# Side-chain swaps in a minibinder against DNA polymerase III subunit chi

The target is the chi subunit of DNA polymerase III, the bacterial replicative polymerase, from Alteromonas.

Target sequence: MPQVVFHALSSEQQAPQRACELVADAYTKRQRCRILCATQKQAEEVDELLWQFPADRFIPHNMYGEGPASGTPVEICWQPQQIEKCHVIVNLTDELVSNPQQFLFIYDFVPADEDAKQKARLRYKHYQQAGYAMQFESVEN

The starting design is a helical minibinder of 65 residues: DKLENEIIELAKKITLEEGIKLKQEVLKIEKEFKENGIEDTDDVLLLKMIVFKLQWYYWIYHENQ

This is the structural model for those sequences.
């Protein structure tokens, strides 16, 4: 059963940048990661963001359909069909992650925007009612 | 491709610290060009592609063992 972790975001934080920090950390732990974006355009933005931040890291990553035959530890996707079994999935969409049992960790976000926050709380409640292990990470530490 | 094979051979030889320094130099070049209104030159795009592939092949040959 996966651990489902919801990360709170301040009004000054953005989910994509936080996602890049989370996968950079997971990569140091030798974990395979996929980032699920809402659109291909967002995936392209995340791909560029991971190039820029953290600048002091050398993180192999690729957009789905690109990259070496072996894949890389951080793959960026924008359709649920592009997700395969891996250690970590980072959810940048406002929908539930399909087939949650194939992951060790599911990372989601609680944004500061009230509409998005309410959607995140519904996702949290859904995972909780389904019996997954839940964790909430506040904005600070 | 000939360039691809050269990138692979470089990835086998570099240290992680050298890879990070190269990435940071390309980031600096890209930023300077953008600040002067010059985006997506063929040279900058080539340098970025080289570093992206260096990241892939560095992982394949040093870490994905």
């Amino acid at each position: 059963m996966p651990q489902v972790v919801f990360h709170a975001l301040s009004s000054e934080q953005q989910a994509p940048q936080r996602a890049c920090e989370l996968v950079a950390d997971a990569y140091t732990k030798r974990q395979r990661c996929r980032i699920l974006c809402a659109t291909q355009k967002q995936a392209e933005e995340v791909d560029e963001l991971l190039w820029q931040f953290p600048a002091d890291r050398f993180i192999p990553h690729n957009m789905y359909g690109e990259g070496p035959a072996s894949g890389t530890p951080v793959e960026i996707c924008w359709q649920p069909q592009q997700i395969e079994k891996c250690h970590v999935i980072v959810n940048l969409t406002d929908e539930l992650v399909s087939n949650p049992q194939q992951f060790l960790f599911i990372y989601d976000f609680v944004p500061a925007d009230e509409d998005a926050k309410q959607k995140a709380r519904l996702r949290y409640k859904h995972y909780q009612q389904a019996g997954y292990a839940m964790q909430f990470e506040s904005v600070e530490n | 491709d000939k360039l691809e094979n050269e990138i692979i051979e470089l990835a086998k030889k570099i240290t992680l610290e050298e890879g990070i320094k190269l990435k940071q130099e390309v980031l600096k070049i890209e930023k300077e060009f953008k600040e002067n209104g010059i985006e997506d030159t063929d040279d900058v795009l080539l340098l970025k592609m080289i570093v992206f592939k260096l990241q892939w092949y560095y992982w394949i040959y040093h870490e994905n063992q």

The site on the target runs from a helix bearing Glu48, Trp51 and Gln52, through a loop from Pro54 to Pro60, to a short strand and another loop containing Pro68, Thr72 and Pro73. The binder meets it with its second and third helices.

All structures and binding effects here are computed, not measured. Each mutant is built from and compared with the reference, the best design up to that point. Swaps always refer to binder residues.

## Gly19Ala

Gly19Ala comes out behind in the prediction. Gly19, in the second helix, only grazes the target's Phe58, whereas alanine packs against it. However, the binder's Ile20 loses that ring and its Gln55 loses the target's Ile59. Even a methyl group may be enough to unsettle the fit here.

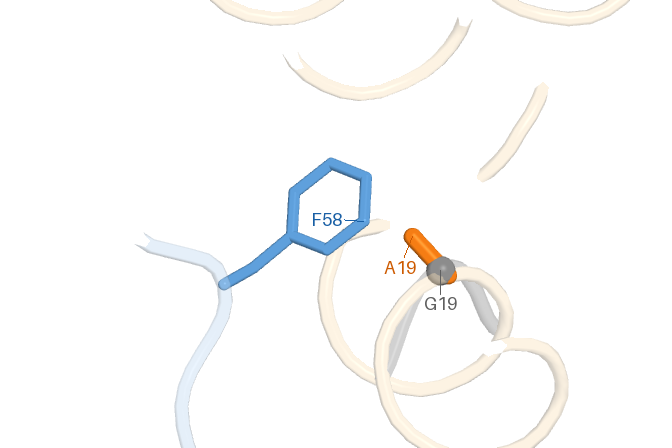
Gly19Ala beside the target's Phe58, with the old side chain gray, the new one orange and target residues blue. Only one of the repeated predictions is pictured each time, with dashes for its possible hydrogen bonds; the text follows the consensus of the predictions, so the two can differ.

## Lys23Pro and Glu63Lys

Together, Lys23Pro and Glu63Lys are predicted to weaken binding greatly, leaving no reliable pose. Lys23 in the reference hydrogen-bonds to the target's backbone at Trp51, Pro54 and Arg57, while Glu63 bonds to the target's Tyr27. Proline cannot replace lysine's bonds and strains a helix, and the other swap reverses a charge. Either could be responsible.

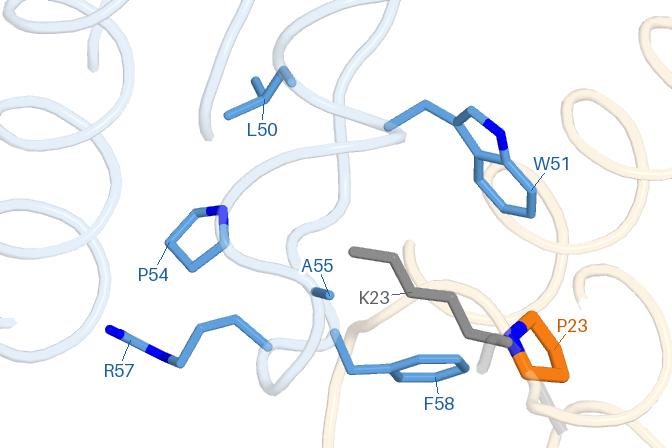
Lys23Pro, laid onto the earlier pose, near the target's Trp51, Pro54 and Arg57.

## Ile20Val and Trp59Arg

The mutant carrying Ile20Val and Trp59Arg falls far behind in the prediction and cannot be placed with confidence. Ile20 normally rests on the target's Asp56 and Phe58, and Trp59 on its Pro60, Thr72 and Pro73. Both swaps remove nonpolar surface, a plausible cause, though their shares cannot be separated.

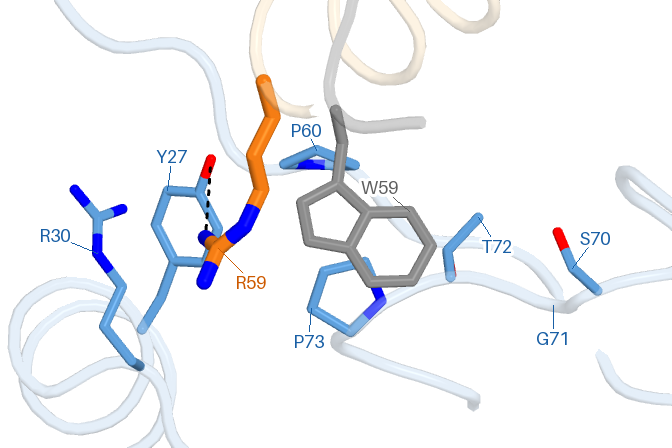
Trp59Arg near the target's Pro60, Thr72 and Pro73.

## Gln55Ile

Gln55Ile leaves predicted binding about the same. Gln55, in the third helix, lies against the target's Phe58, Ile59 and Pro60 and hydrogen-bonds to the Ile59 backbone. Isoleucine keeps only the packing on Phe58 and Pro60, so the bond appears dispensable. The reference retains glutamine.

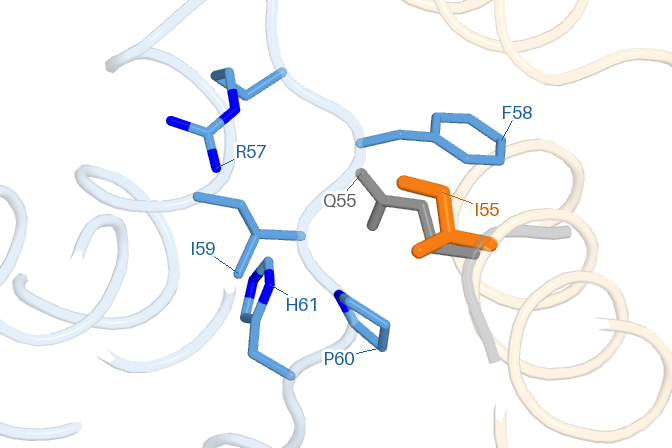
Gln55Ile beside the target's Phe58, Ile59 and Pro60.

## Leu16Phe

Leu16Phe is predicted to weaken binding sharply. Both side chains reach the target's Phe58 from the second helix, and the only contact lost is between the binder's Gln55 and the target's Ile59. A rigid ring may fit less well than leucine, but the contacts hardly explain so large a drop.

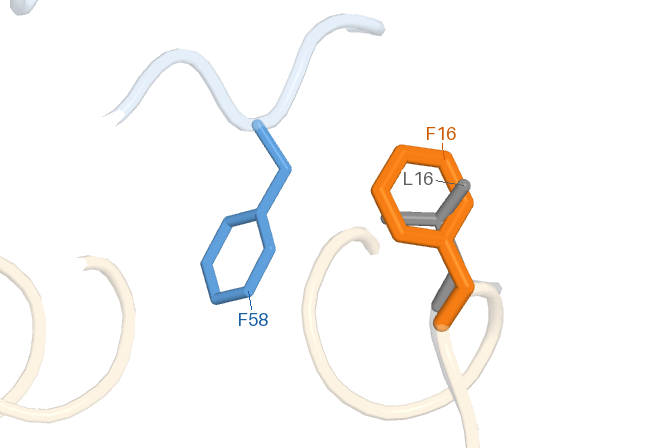
Leu16Phe next to the target's Phe58.

## Glu30Arg and Lys31Glu

With Glu30Arg and Lys31Glu, the mutant comes out ahead in the prediction. Glu30 hydrogen-bonds to the target's Trp51 but sits near Glu48, a like charge. Arginine forms a salt bridge with Glu48 and packs on Trp51, while position 31 has no lasting target contact either way. Turning repulsion into attraction is the likely benefit, although neither swap is tested alone. Both enter the reference.

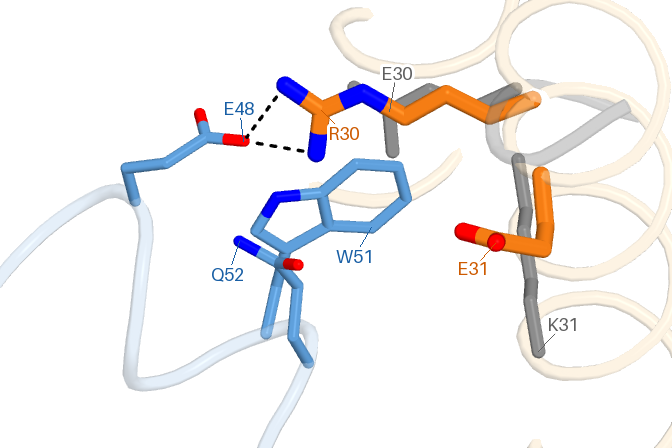
Glu30Arg and Lys31Glu, with the target's Glu48, Trp51 and Gln52.

## Lys23Gln

Lys23Gln puts the mutant far behind in the prediction, with no dependable pose. The reference's lysine now bonds to the target's backbone at Trp51, Pro54, Ala55 and Arg57. A charged amine on a long stalk suits a cluster of backbone carbonyls, and the shorter, neutral glutamine probably cannot stand in for it.

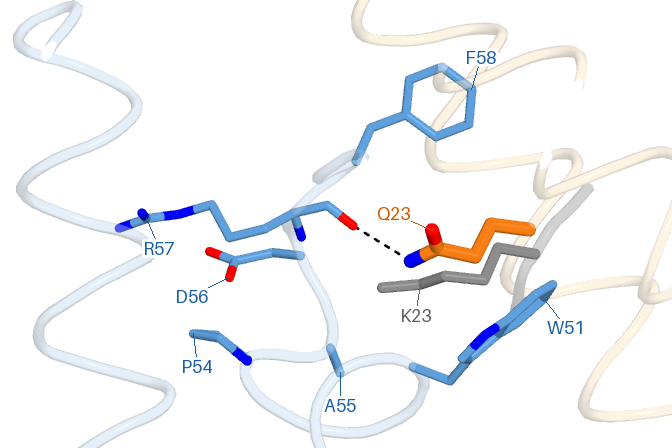
Lys23Gln facing the target's Trp51, Pro54, Ala55 and Arg57.

## Gln55Trp

A large weakening of binding is predicted for Gln55Trp. Tryptophan keeps contact with the target's Phe58 but gives up Ile59 and Pro60, and the binder's neighboring Leu54 loses Phe58. Since isoleucine is tolerated here, bulk is a likelier problem than hydrophobicity.

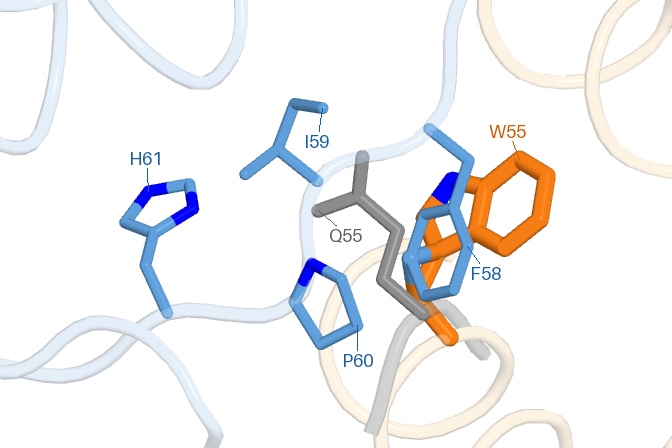
Gln55Trp beside the target's Phe58, Ile59 and Pro60.

## Lys23Gln and Leu27Ile

Combining Lys23Gln with Leu27Ile also lands far behind in the prediction, without a trustworthy pose. The reference's Leu27 packs on the target's Trp51 and Gln52. Lys23Gln alone already costs the pose, so this mutant shows only that isoleucine at position 27 does not rescue it.

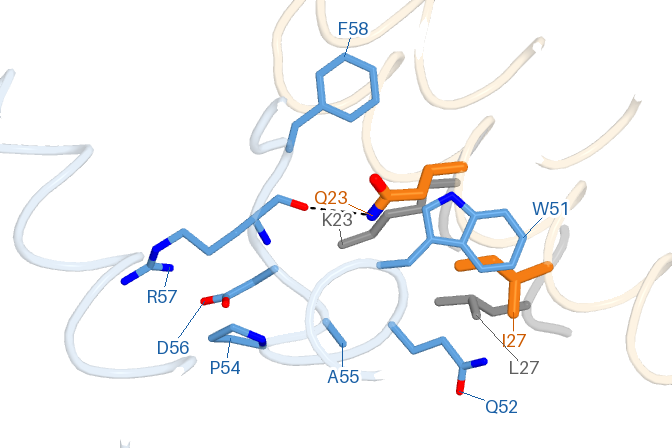
Lys23Gln and Leu27Ile near the target's Trp51, Gln52 and Pro54 to Phe58.

## Ile38Glu

Ile38Glu is predicted to weaken binding substantially. Neither residue at this loop position holds a target contact, yet the binder's Lys23 loses its bond to the target's Ala55, and Trp59 loses the target's Tyr27. Isoleucine may support the binder's own fold, but the contacts offer no direct explanation.

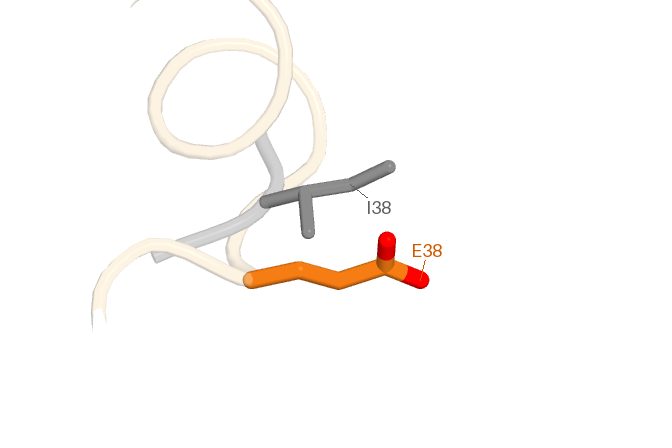
Ile38Glu, with no target residue close enough to be drawn.

## Trp59Tyr

Trp59Tyr comes out far behind in the prediction. From the third helix, tyrosine still covers the target's Pro60, Thr72 and Pro73, but no longer touches its Tyr27. The binder's Gln55 also lets go of the target's Ile59. Prolines pack well against aromatic faces, and this patch seems to need tryptophan's broader one.

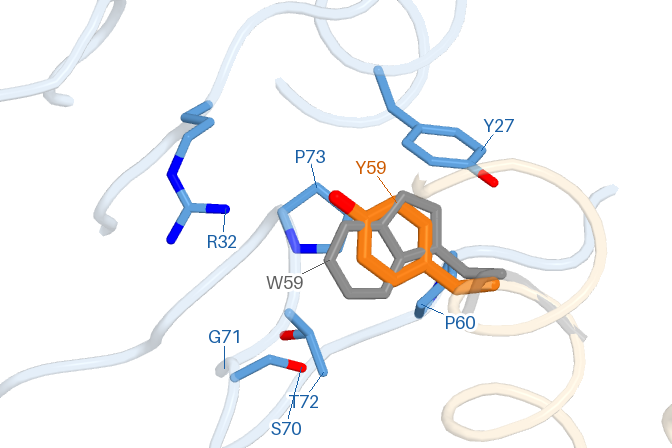
Trp59Tyr among the target's Tyr27, Pro60, Thr72 and Pro73.

## Phe52Ile

Phe52Ile is predicted to strengthen binding. Phenylalanine, in the third helix, touches the target's Asp47, Trp51 and His61, while isoleucine touches only Trp51. The binder's Arg30 gains a hydrogen bond to the target's Gln52, although Val51 loses its packing. A more compact hydrophobic group may let the helices seat better. This mutant becomes the reference.

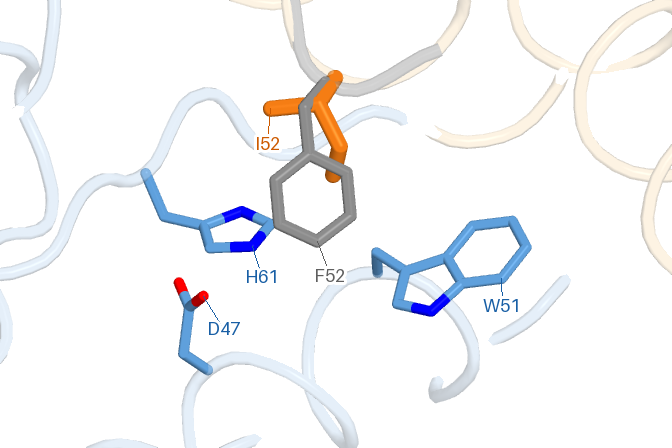
Phe52Ile near the target's Asp47, Trp51 and His61.

## Leu27Val

The prediction puts Leu27Val ahead, and the swap is carried forward. Valine keeps leucine's packing on the target's Trp51 and Gln52. The binder's Val51 regains the target's Trp51, and Lys23 trades its backbone bond at Trp51 for one at Ala55. The shorter side chain perhaps allows the second helix to settle more comfortably.

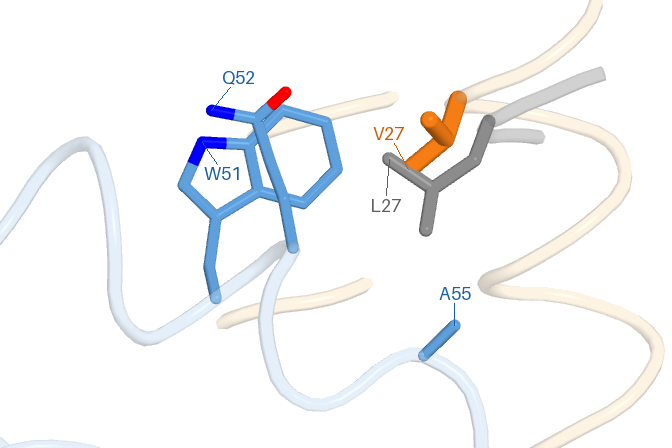
Leu27Val beside the target's Trp51, Gln52 and Ala55.

## Gln55Glu

Gln55Glu is predicted to weaken binding. Glutamine in the current reference simply packs on the target's Phe58 and Ile59; glutamate adds Pro60 and a bond to the Ile59 backbone. However, the binder's Lys23 and Gln24 lose their bonds to the target's Ala55. Placing a charge in these largely nonpolar surroundings may cost more than the new contacts repay.

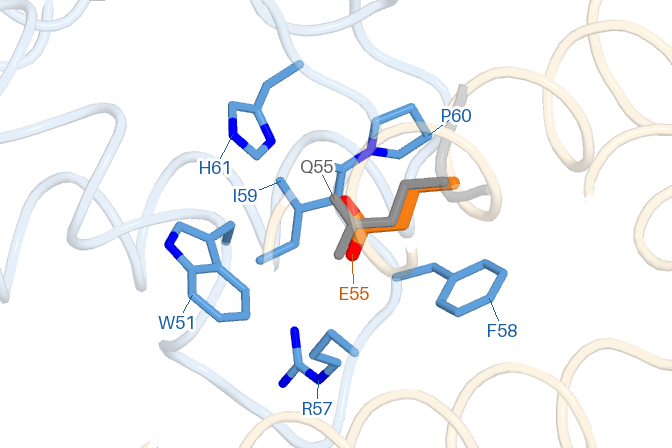
Gln55Glu beside the target's Phe58, Ile59 and Pro60.

## Leu54Pro

Leu54Pro drops far behind in the prediction, and no convincing pose remains. Leu54 packs on the target's Phe58 from within the third helix. Proline lacks the backbone NH that a helix relies on, so it probably distorts a segment carrying much of the interface.

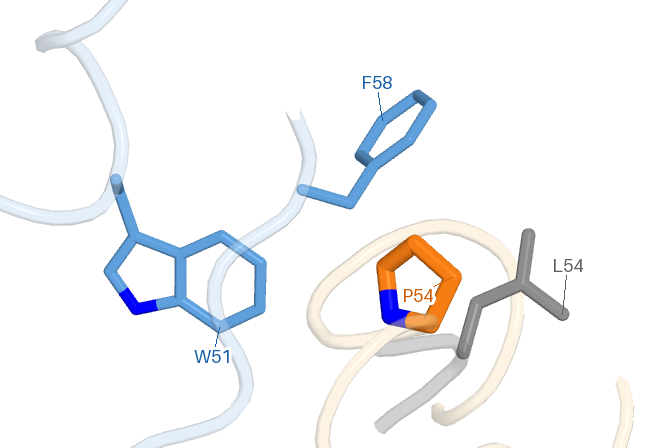
Leu54Pro near the target's Trp51 and Phe58.

## Val27Leu and Gln55Leu

Val27Leu with Gln55Leu is predicted to weaken binding severely. Leu27 adds contact with the target's Ala55, but Leu55 loses Ile59, and the binder's Leu16 and Ile20 both come away from the target's Phe58. Undoing the valine swap probably contributes, so the effect of leucine at position 55 remains uncertain.

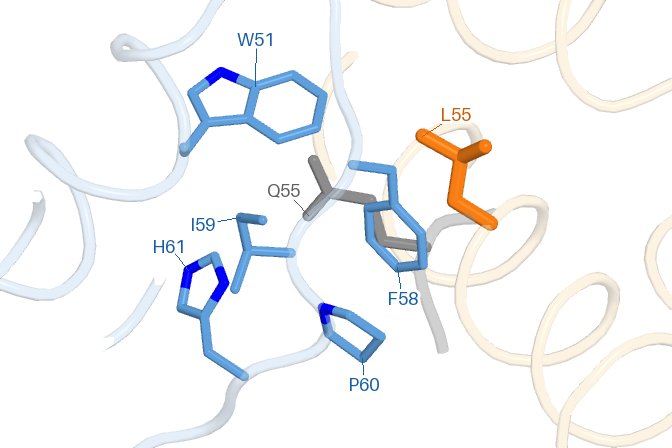
Gln55Leu near the target's Phe58, Ile59 and Pro60.

## Trp56Ile

Trp56Ile comes out roughly level in the prediction. Tryptophan, in the third helix, bonds to the target's His61 backbone and packs on Gly67, Pro68 and Thr72. Isoleucine loses the bond but packs on Pro60, Pro68 and Thr72, suggesting that nonpolar contact suffices. The reference keeps tryptophan.

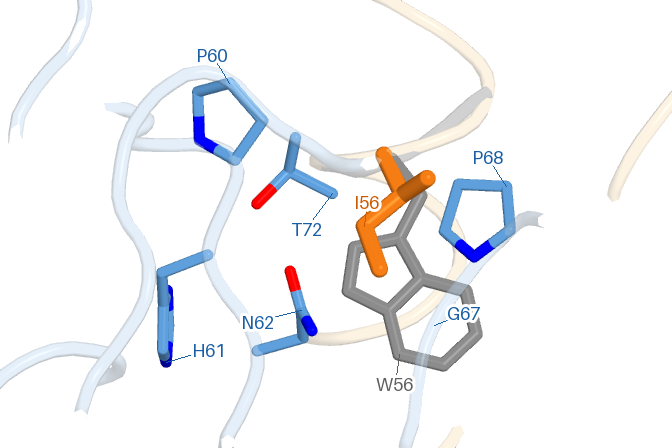
Trp56Ile among the target's Pro60, His61, Pro68 and Thr72.

## Leu16Lys

Leu16Lys finishes far behind in the prediction. Lysine still touches the target's Phe58 and adds a hydrogen bond to its Tyr27, but the binder's Lys23 loses hold of Ala55 and Phe58. As phenylalanine also fares badly, this position seems to need leucine's shape as well as its nonpolar character.

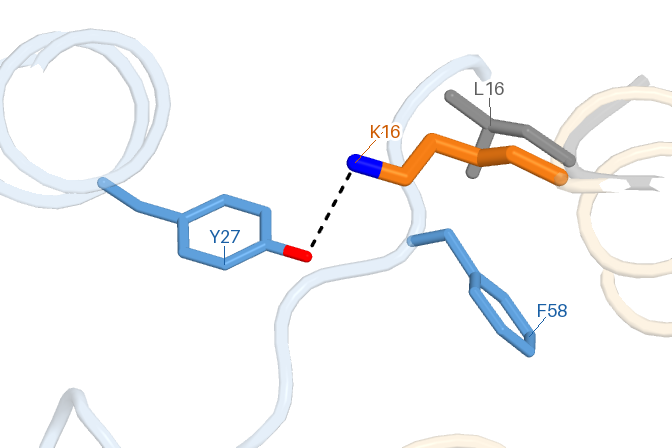
Leu16Lys with the target's Tyr27 and Phe58.

## Ile52Lys

For Ile52Lys, binding is predicted to be much weaker. Lysine makes a salt bridge with the target's Asp47 but abandons the packing on Trp51 that both isoleucine and phenylalanine provide. Covering that ring apparently matters more than pairing these charges.

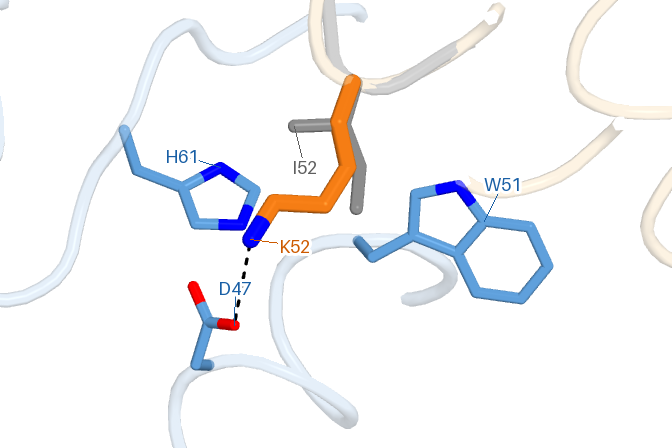
Ile52Lys near the target's Asp47, Trp51 and His61.

## The final design

The best design carries Leu27Val, Glu30Arg, Lys31Glu and Phe52Ile. It comes out far ahead of the start in the prediction, with a confidently modelled interface.

Final sequence: DKLENEIIELAKKITLEEGIKLKQEVVKIREEFKENGIEDTDDVLLLKMIVIKLQWYYWIYHENQ

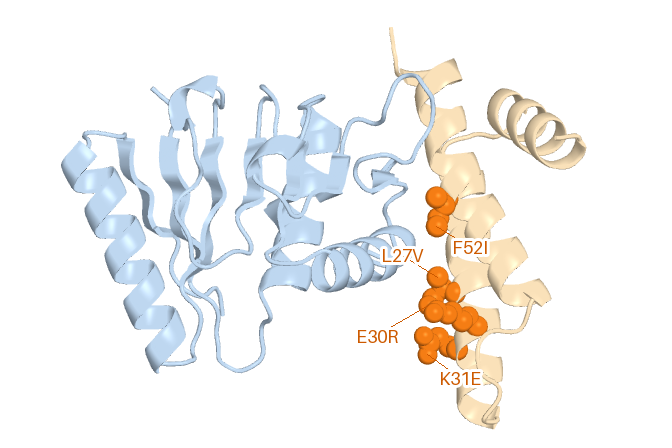
The final complex, with the target pale blue, the binder pale orange and the changed side chains as orange spheres.

## What this target wants from a binder

The predictions favor close nonpolar packing around the target's Trp51 and Phe58. Against Trp51, compact side chains do best, namely valine at binder position 27 and isoleucine at 52, alongside Val26 and Val51. The target's Phe58 is enclosed by the binder's Leu16, Ile20, Leu54 and Tyr58, with glycine preferred to alanine at 19 and either glutamine or isoleucine accepted at 55.

They also favor lysine at binder position 23 to engage the target's loop backbone, and positive charge facing the target's Glu48, supplied by the binder's Lys48 and Arg30, the latter tested only together with Glu31. Over the target's prolines, position 59 is best as tryptophan, whereas position 56 tolerates isoleucine.

The changes to avoid, on these predictions, are proline in the contacting helices, extra bulk at 16 or 55, and charges at 16, 52 or 55, even when they make new polar contacts. The binder's Ile38 is also worth keeping, although it has no steady contact with the target.